# An antibody Fv against a Methanomicrobiales plasmid stabilisation system protein

Target, the plasmid stabilisation system protein or possibly one domain of it: MRYTLIYSKRAQRKLKRLPEEAAARIVRALELLAEEEYPHLQVKRLTNLPLFSLRVGTHRVILAFEHRQLVIMAVALDHRKNAYDNL

Starting Fv: VH: QVQLVQSGAEVKKPGASVKVSCKASGYSLIRFALNWVRQAPGQGLEWMGDISPENGQTQYDKKFQGRVTMTRDTSISTAYMELSRLRSDDTAVYYCARNYYLAVLRFSLHVWGQGTTVTVSS VL: DIQMTQSPSFLSASVGDRVTITCRASQGIDDDLAWYQQKPEKAPKRLIYASSKLQSGVPSRFSGSGSGTEFTLTISSLQPEDFATYYCQQNDSSPWTFGQGTKLEIK

Here is the predicted structure of the unmutated complex.
Amino acid sequence: MRYTLIYSKRAQRKLKRLPEEAAARIVRALELLAEEEYPHLQVKRLTNLPLFSLRVGTHRVILAFEHRQLVIMAVALDHRKNAYDNL
Amino acid sequence: QVQLVQSGAEVKKPGASVKVSCKASGYSLIRFALNWVRQAPGQGLEWMGDISPENGQTQYDKKFQGRVTMTRDTSISTAYMELSRLRSDDTAVYYCARNYYLAVLRFSLHVWGQGTTVTVSS
Amino acid sequence: DIQMTQSPSFLSASVGDRVTITCRASQGIDDDLAWYQQKPEKAPKRLIYASSKLQSGVPSRFSGSGSGTEFTLTISSLQPEDFATYYCQQNDSSPWTFGQGTKLEIK
Repeated sequence: MRYTLIYSKRAQRKLKRLPEEAAARIVRALELLAEEEYPHLQVKRLTNLPLFSLRVGTHRVILAFEHRQLVIMAVALDHRKNAYDNL
Repeated sequence: QVQLVQSGAEVKKPGASVKVSCKASGYSLIRFALNWVRQAPGQGLEWMGDISPENGQTQYDKKFQGRVTMTRDTSISTAYMELSRLRSDDTAVYYCARNYYLAVLRFSLHVWGQGTTVTVSS
Repeated sequence: DIQMTQSPSFLSASVGDRVTITCRASQGIDDDLAWYQQKPEKAPKRLIYASSKLQSGVPSRFSGSGSGTEFTLTISSLQPEDFATYYCQQNDSSPWTFGQGTKLEIK
């Protein structure tokens, strides 16, 4: 089962600002996700939102599943929180 | 470490055809568009067209439409440009060059072949 | 087709000079512009992409700016190895088009 990738304008602008190689890695990862039989198994659901995240290198992609579309909402730096380690 | 290696120099007569090859190492043609750019002696760069990584779709500059054919053989990571009905003003260095072909994003030409000199003379 | 016009076509400058080359597009191309350096008998080398992004391995004395229709390439302190021809190129729409080139000579 295959999803059609849809990139929001916000996501497109962020990808254009990245180094070419980083943008390529992110787009490649999203293309592979869209080809997965069970793409929900490859992403983390955001708490209390109908949105998901995928980690690619040092970036995080925020996305949604809408019918047969995988909608890419945003791309941001992935700040890993070690809140448990701070206790 | 990514290279595009082109076939050797060609000397052709007017009316003939030439087929230049461009072999890629270190990557799959599926992720990159392959472009052909030529440069006549003492002249600037002229984009001729590209071949899409997705399904081998081509785009040609209208001045070459009907005379140029761009193809690929993904099993050997090689692209080809064939120019027919050669004229003396087709004498040029022909370059292959690649760009990332990433969904809605269009990047410019990062990796270039070494060039293939094609001389058309009677 | 989008016409790309460079100025100047020819430039002579001394080592250490600040050099600016301009490129004008016949219609808006956002930031879809690259700059290439070409030395005699060599393939072009990309210096700048997306109007202002420096290619990895290119010296930081090279910089690009502009959006829409007006773009510049700047060399902040010219070096002997910068003798070359420079081309701008739009990658906004097919056919992709190059400027006519700027030949830079070192005095």

The site was a largely helical surface that mixed charged and nonpolar residues. In the starting design, CDR-H3 lay across target Leu15, Ala24 and Val27. Light Asp31 and Asp32 formed salt bridges with target Lys16, as did light Arg46 with target Glu20 and heavy Arg31 with target Glu31.

Binding was never measured, and every structure and outcome described here was predicted by a model. Each variant was compared with the template, meaning the best design at that point. Binder residues are labelled heavy or light and numbered sequentially along each chain, not by an antibody scheme.

## 1. Heavy Y100H/F107R

The CDR-H3 variant heavy Y100H/F107R scored below the template. Both original rings had rested against target Glu20, and heavy Tyr100 also reached target Ala24. An arginine might seem a natural partner for that glutamate, but the variant could not be placed reliably, so no such pairing was established.

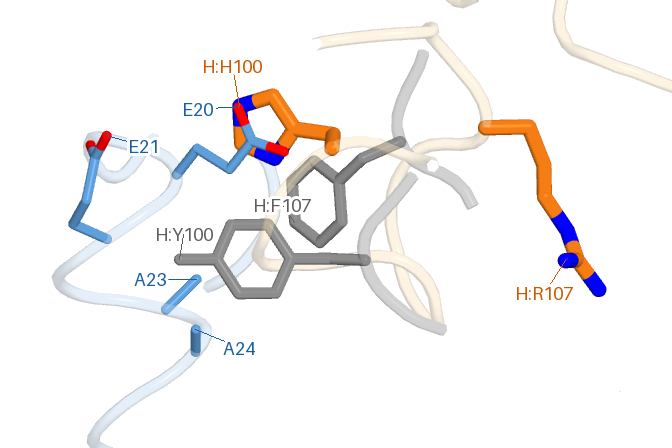
Heavy Y100H/F107R laid onto the earlier pose near target Glu20, Glu21, Ala23 and Ala24, with old side chains gray, new ones orange and target residues blue. Here and below, any dashes link polar atoms that lie close in one sampled model; only those that persist from model to model count as bonds in the text.

## 2. Heavy E54G/F107R

Heavy E54G/F107R was predicted to bind worse. Heavy Glu54, in CDR-H2, had made no stable contact, whereas heavy Phe107 had lain against target Glu20. The new binding mode was uncertain. Suspicion fell on F107R, shared with the previous variant, although it was not tested alone.

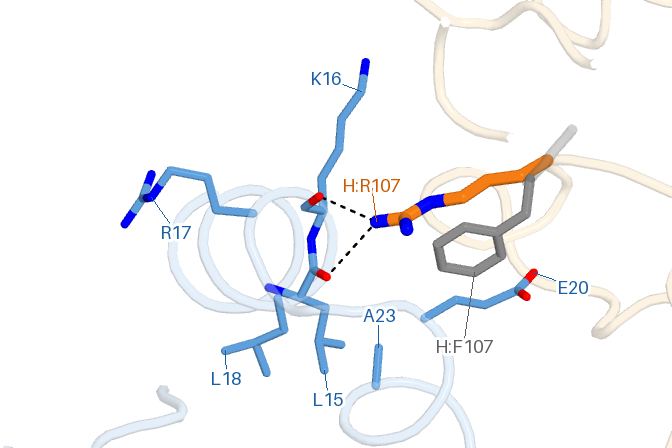
Heavy F107R near target Lys16, Glu20 and Ala23.

## 3. Heavy R31I/A103M

Predicted affinity fell with heavy R31I/A103M. In CDR-H1, heavy Arg31 had paired with target Glu31 while lying against the similarly charged target Arg28. Heavy Ala103, in CDR-H3, had only grazed that glutamate. No dependable complex emerged, so a mismatch between two nonpolar replacements and this charged patch remained a conjecture.

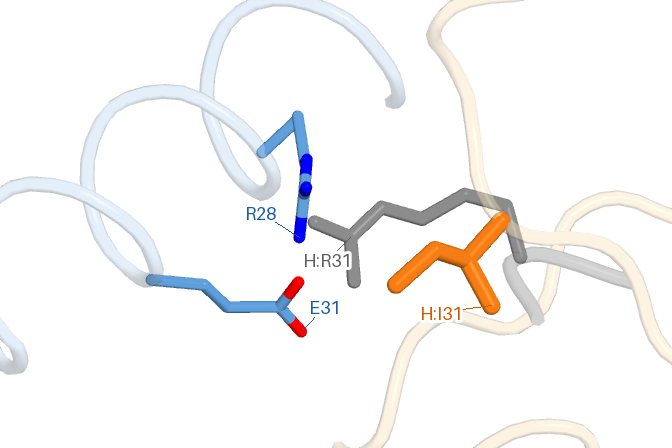
Heavy R31I beside target Arg28 and Glu31.

## 4. Heavy L102P/L105I and light Y49I

Heavy L102P/L105I with light Y49I was predicted to be deleterious. Heavy Leu102 had covered target Ala24 and Val27, and heavy Leu105 had covered target Leu15 and Lys16. Light Tyr49, a framework residue, had hydrogen-bonded to the backbone of target Glu20. Proline restricts loop shape and isoleucine lacks tyrosine's hydroxyl, but with three edits and no trustworthy pose, the cause stayed open.

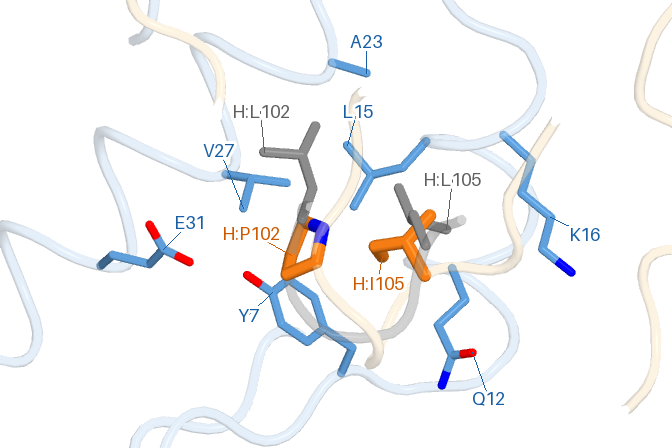
Heavy L102P/L105I near target Leu15, Lys16, Ala23 and Val27.

## 5. Light K53T

Light K53T, in CDR-L2, was predicted to bind better and became the template. The lysine had lain along target Arg17 and hydrogen-bonded to its backbone, while threonine only brushed it. The hydrogen bond from light Tyr49 moved from the backbone of target Glu20 to that of Leu18. Heavy Phe107 gained contact with target Lys16, and heavy Tyr100 left target Ala24. Removing a positive charge beside an arginine plausibly outweighed the lost bond.

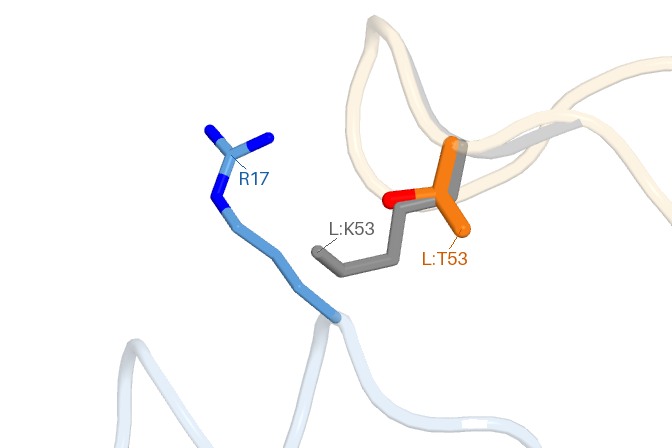
Light K53T beside target Arg17, with the old binder laid onto the new pose.

## 6. Heavy I30K/F107M and light D31E

Heavy I30K/F107M with light D31E was predicted to be neutral and was not kept. Heavy Lys30 gave up the isoleucine's contact with target Ala24, which heavy Tyr100 regained. Heavy Met107 held target Lys16 and Glu20 but lost Ala23. In CDR-L1, light Glu31 bridged only to target Arg17, where the aspartate had also engaged Lys16. A flexible nonpolar side chain could apparently do much of the phenylalanine's work in this combination.

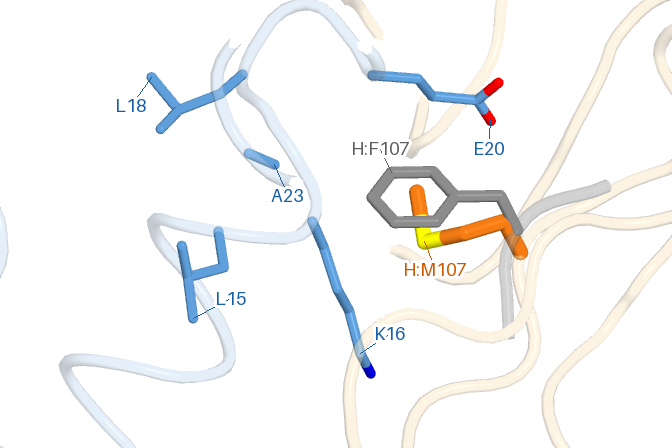
Heavy F107M near target Lys16, Glu20 and Ala23.

## 7. Heavy F107L

Heavy F107L scored far below the template. The phenylalanine had spanned target Lys16, Glu20 and Ala23, and with leucine the model found no convincing placement for the Fv. Both side chains are nonpolar, which suggested that this particular template relied on the reach or flat shape of the ring.

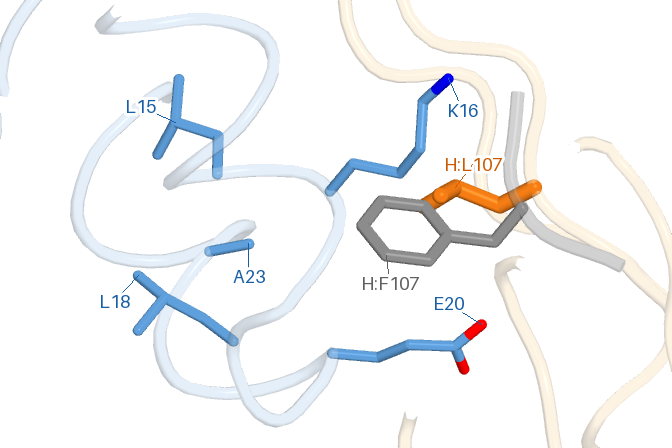
Heavy F107L near target Leu15, Lys16, Glu20 and Ala23.

## 8. Heavy I30R and light S52D

Predicted affinity rose with heavy I30R and light S52D, and both were carried forward. In CDR-L2, the serine's hydrogen bond to target Arg17 became a salt bridge, and light Tyr49 and Ala50 closed against the same arginine. Heavy Arg30 found no lasting partner, leaving target Ala24 to heavy Tyr100. Charge pairing was the likelier source of the gain, though the edits were not separated.

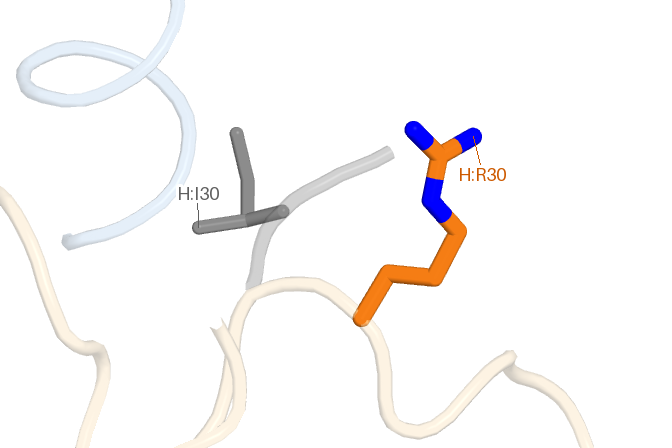
Heavy I30R, with the old binder laid onto the new pose and no target residue close enough to draw.

## 9. Heavy R98H and light D32Q/D52W

Heavy R98H with light D32Q/D52W was far less likely to bind, by the model. Light Asp32 and Asp52 had formed salt bridges with target Lys16 and Arg17, respectively. Glutamine scarcely reached the lysine, and tryptophan lay against the arginine without balancing its charge. Light Tyr49 and Ala50 also lost their packing there. Heavy position 98 had no consistent contact in either form, so the missing charge pairs offered the simplest explanation.

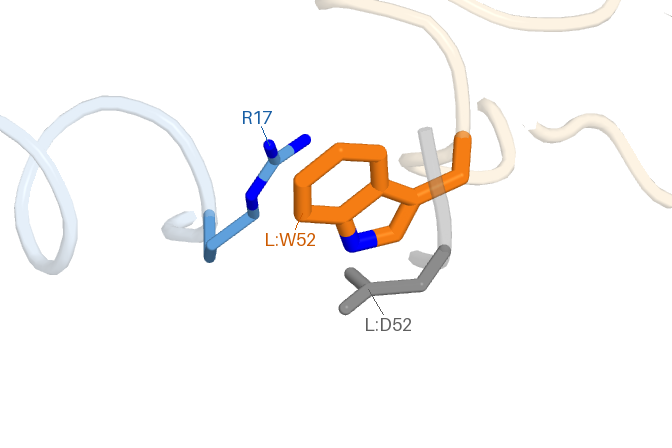
Light D52W beside target Arg17.

## 10. Heavy V104I and light A50Q

With heavy V104I and light A50Q, predicted affinity fell steeply. Heavy Ile104 kept the valine's contact with target Tyr7 but lost Gln12. Light Gln50 retained a backbone hydrogen bond to target Arg17, yet lost the alanine's packing against Lys16 and Arg17. The salt bridge from light Asp31 to target Lys16 also disappeared. Both edits added bulk, and either may have disturbed a close fit.

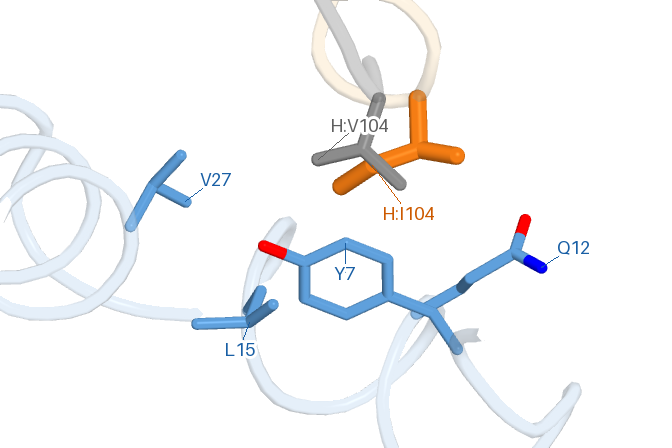
Heavy V104I among target Tyr7, Gln12, Leu15 and Val27.

## 11. Heavy Y100K/F107A and light A50I

Heavy Y100K/F107A with light A50I was predicted to be strongly deleterious. The two rings had together covered target Glu20, Ala23 and Ala24, while light Ala50 had nestled against target Lys16 and Arg17. The variant's orientation was too uncertain to interpret. Lost aromatic surface and crowding in CDR-L2 were both possible causes.

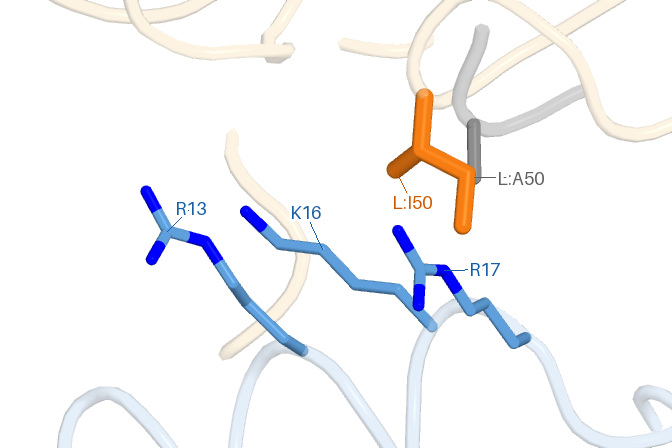
Light A50I near target Arg13, Lys16 and Arg17.

## 12. Heavy Y100F/F107Y and light T53R

Heavy Y100F/F107Y with light T53R scored below the template. Heavy Phe100 added target Ala23 to the tyrosine's contacts. Heavy Tyr107 turned from target Glu20 and Ala23 to Leu15 and Lys16, hydrogen-bonding to their backbone. Meanwhile heavy Leu102 lost target Ala23 and Ala24, and heavy Val104 lost target Tyr7. Light Arg53 returned a positive charge to the side of target Arg17. Repulsion or the lost packing may have outweighed the new bonds.

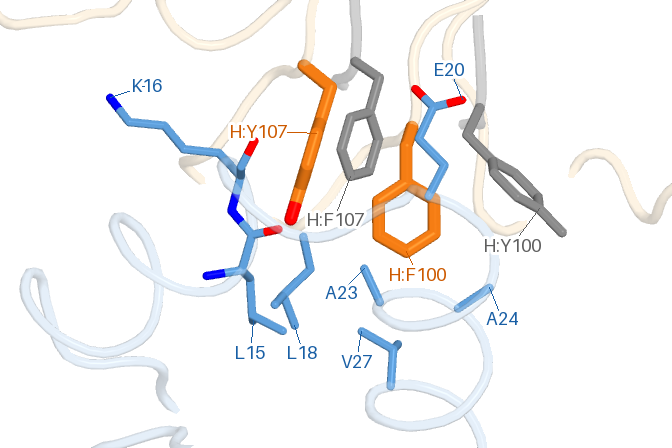
Heavy Y100F/F107Y near target Leu15, Lys16, Glu20, Ala23 and Ala24.

## 13. Heavy H110D

Heavy H110D, in CDR-H3, was predicted to bind worse. The histidine had just skimmed target Glu20, the aspartate made no persistent contact, and light Ala50 slipped off target Lys16. These small changes did not fully explain the result, although an acid near the target's glutamate may have been unfavorable.

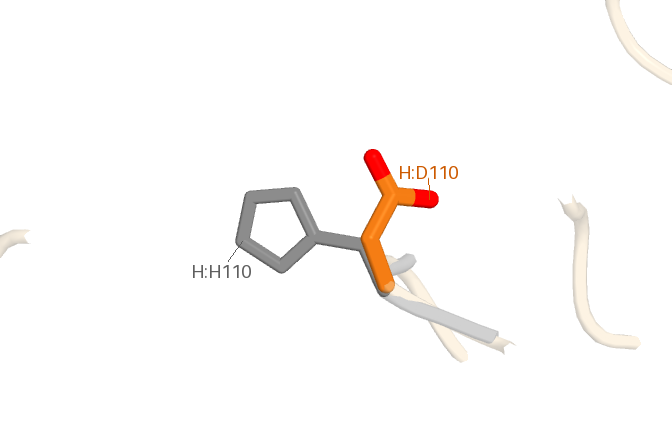
Heavy H110D, with the old binder laid onto the new pose and no target residue near enough to show.

## 14. Heavy R31Y/F32I

The CDR-H1 variant heavy R31Y/F32I scored above the template and replaced it. By this stage heavy Arg31 no longer held the target. Tyrosine lay across target Val27, Arg28 and Glu31 and hydrogen-bonded to the glutamate, its ring and hydroxyl apparently suiting this mixed surface. Heavy Arg30 came against target Arg28 despite their like charges, and heavy Ala103 took over target Tyr7 from heavy Val104. Heavy position 32 had no regular contact before or after, but might have contributed through loop shape.

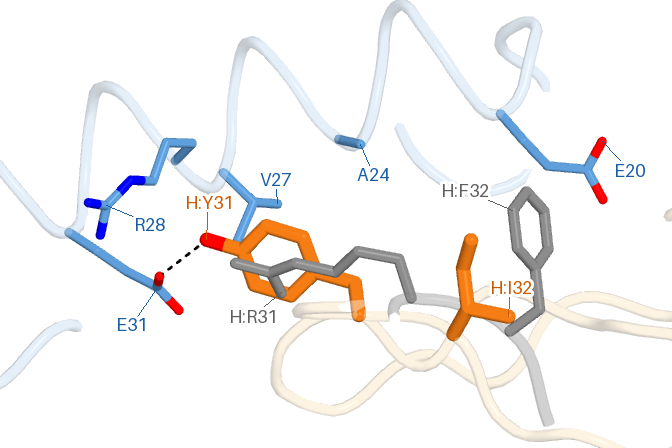
Heavy R31Y/F32I near target Val27, Arg28 and Glu31.

## 15. Heavy N99S/L105I and light D31E

Heavy N99S/L105I with light D31E was predicted to be beneficial, and all three edits entered the template. Heavy Ile105 met target Gln12, Leu15 and Lys16 as leucine had, and heavy position 99 remained without a stable partner. Light Glu31 kept the salt bridge to target Lys16 but exchanged the one to Arg17 for packing. The contacts gave no clear reason for the gain.

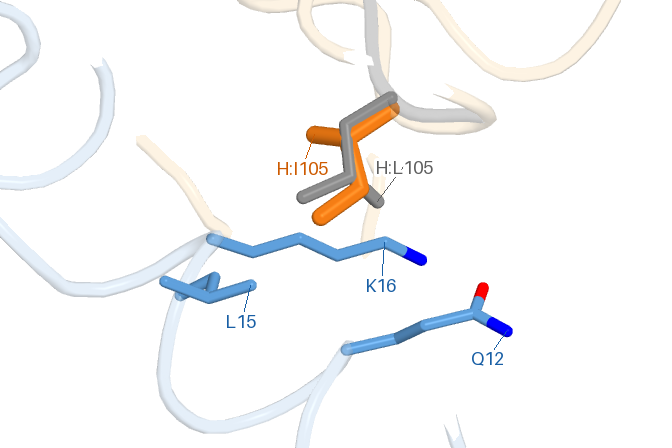
Heavy L105I against target Gln12, Leu15 and Lys16.

## 16. Heavy Y100H/H110D

Heavy Y100H/H110D scored about level with the template, which was retained. Heavy His100 kept target Glu20 but lost Ala24, heavy Asp110 sat close to the like charge of that glutamate, and heavy Leu102 lost target Val27. Nothing in these contacts accounted for the tolerance. Since H110D alone had scored below an earlier template, its effect seemed to depend on the surrounding sequence.

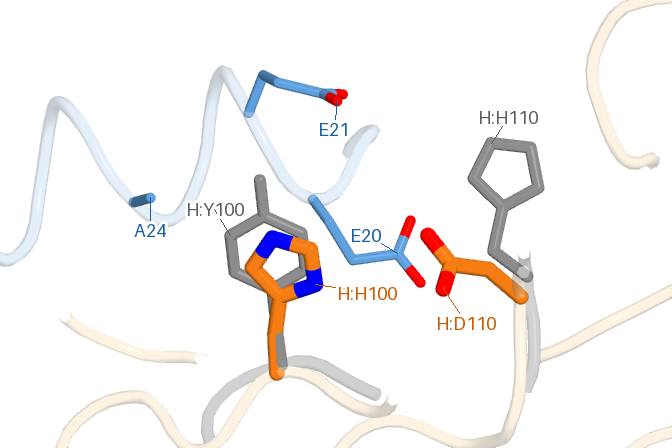
Heavy Y100H/H110D near target Glu20, Glu21 and Ala24.

## 17. Heavy A103G

Predicted affinity was essentially unchanged by heavy A103G, and the edit was not adopted. Removing the methyl group ended the contact with target Tyr7, and heavy Ile105 drew away from target Lys16. Neither contact appeared essential in this template.

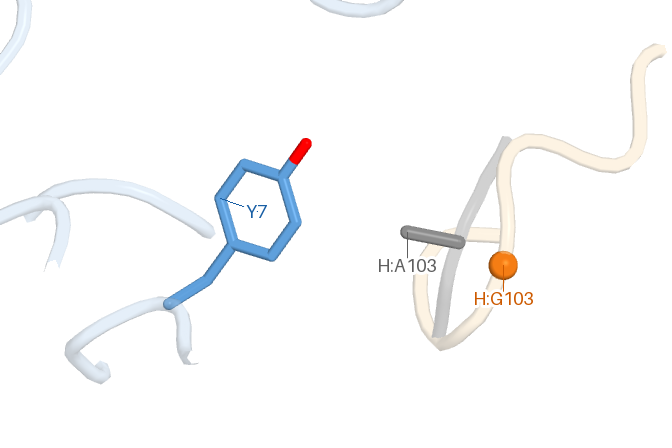
Heavy A103G beside target Tyr7.

## 18. Heavy A103G/F107L

Heavy A103G/F107L was predicted to be neutral, leaving the template in place. Glycine again lost target Tyr7, and heavy Leu107 kept target Lys16 and Glu20 but not Ala23. Heavy Val104 left target Gln12, while heavy His110 gained packing and a hydrogen bond with target Glu20. The contrast with variant 7 might reflect that new bond, the flexibility of glycine, or support from the edits adopted in between.

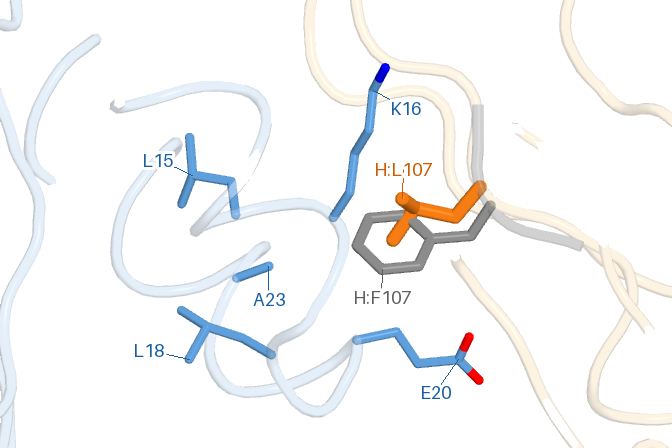
Heavy F107L near target Lys16, Glu20 and Ala23.

## The resulting design and what the target favored

The best design overall was variant 15: VH: QVQLVQSGAEVKKPGASVKVSCKASGYSLRYIALNWVRQAPGQGLEWMGDISPENGQTQYDKKFQGRVTMTRDTSISTAYMELSRLRSDDTAVYYCARSYYLAVIRFSLHVWGQGTTVTVSS VL: DIQMTQSPSFLSASVGDRVTITCRASQGIDEDLAWYQQKPEKAPKRLIYASDTLQSGVPSRFSGSGSGTEFTLTISSLQPEDFATYYCQQNDSSPWTFGQGTKLEIK

It carried heavy I30R/R31Y/F32I/N99S/L105I and light D31E/S52D/K53T. It was predicted to bind far better than the starting Fv, and its interface was modelled with confidence.

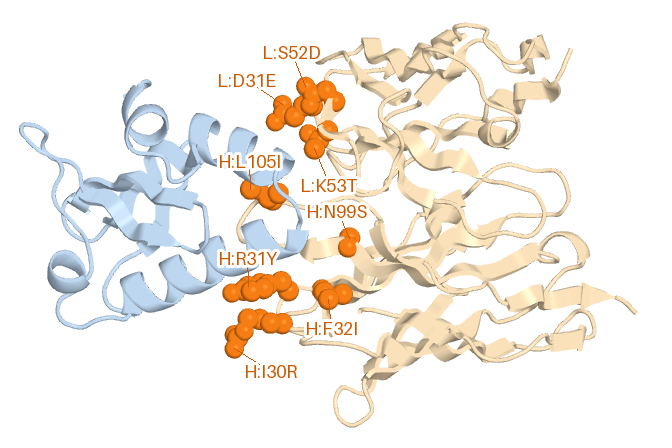
The whole final complex, with the target pale blue, the binder pale orange and side chains that differ from the start as orange spheres.

Around target Lys16 and Arg17, the predictions favored an acidic light chain, with carboxylates at positions 31, 32 and 52, a small alanine at 50 and an uncharged threonine at 53. The framework took part too: light Tyr49 bonded to the backbone of target Leu18, and light Arg46, which was never varied, paired with target Glu20.

From the heavy chain, they favored nonpolar and aromatic cover for the helices. Heavy Leu102 lay over target Ala23, Ala24 and Val27, while heavy Val104 and Ile105 together covered target Gln12, Leu15 and Lys16. The rings of heavy Tyr100 and Phe107 met target Glu20, and heavy Tyr31 offered both packing and a hydrogen bond at target Glu31.

The changes to avoid, mostly inferred from combined edits, were positive charge at light 53, loss of the acids at light 32 and 52, extra bulk at light 50, and arginine or alanine at heavy 107. Leucine at heavy 107 and aspartate at heavy 110 were predicted to be costly in one setting and tolerated in another, so phenylalanine and histidine remained the safer choices there.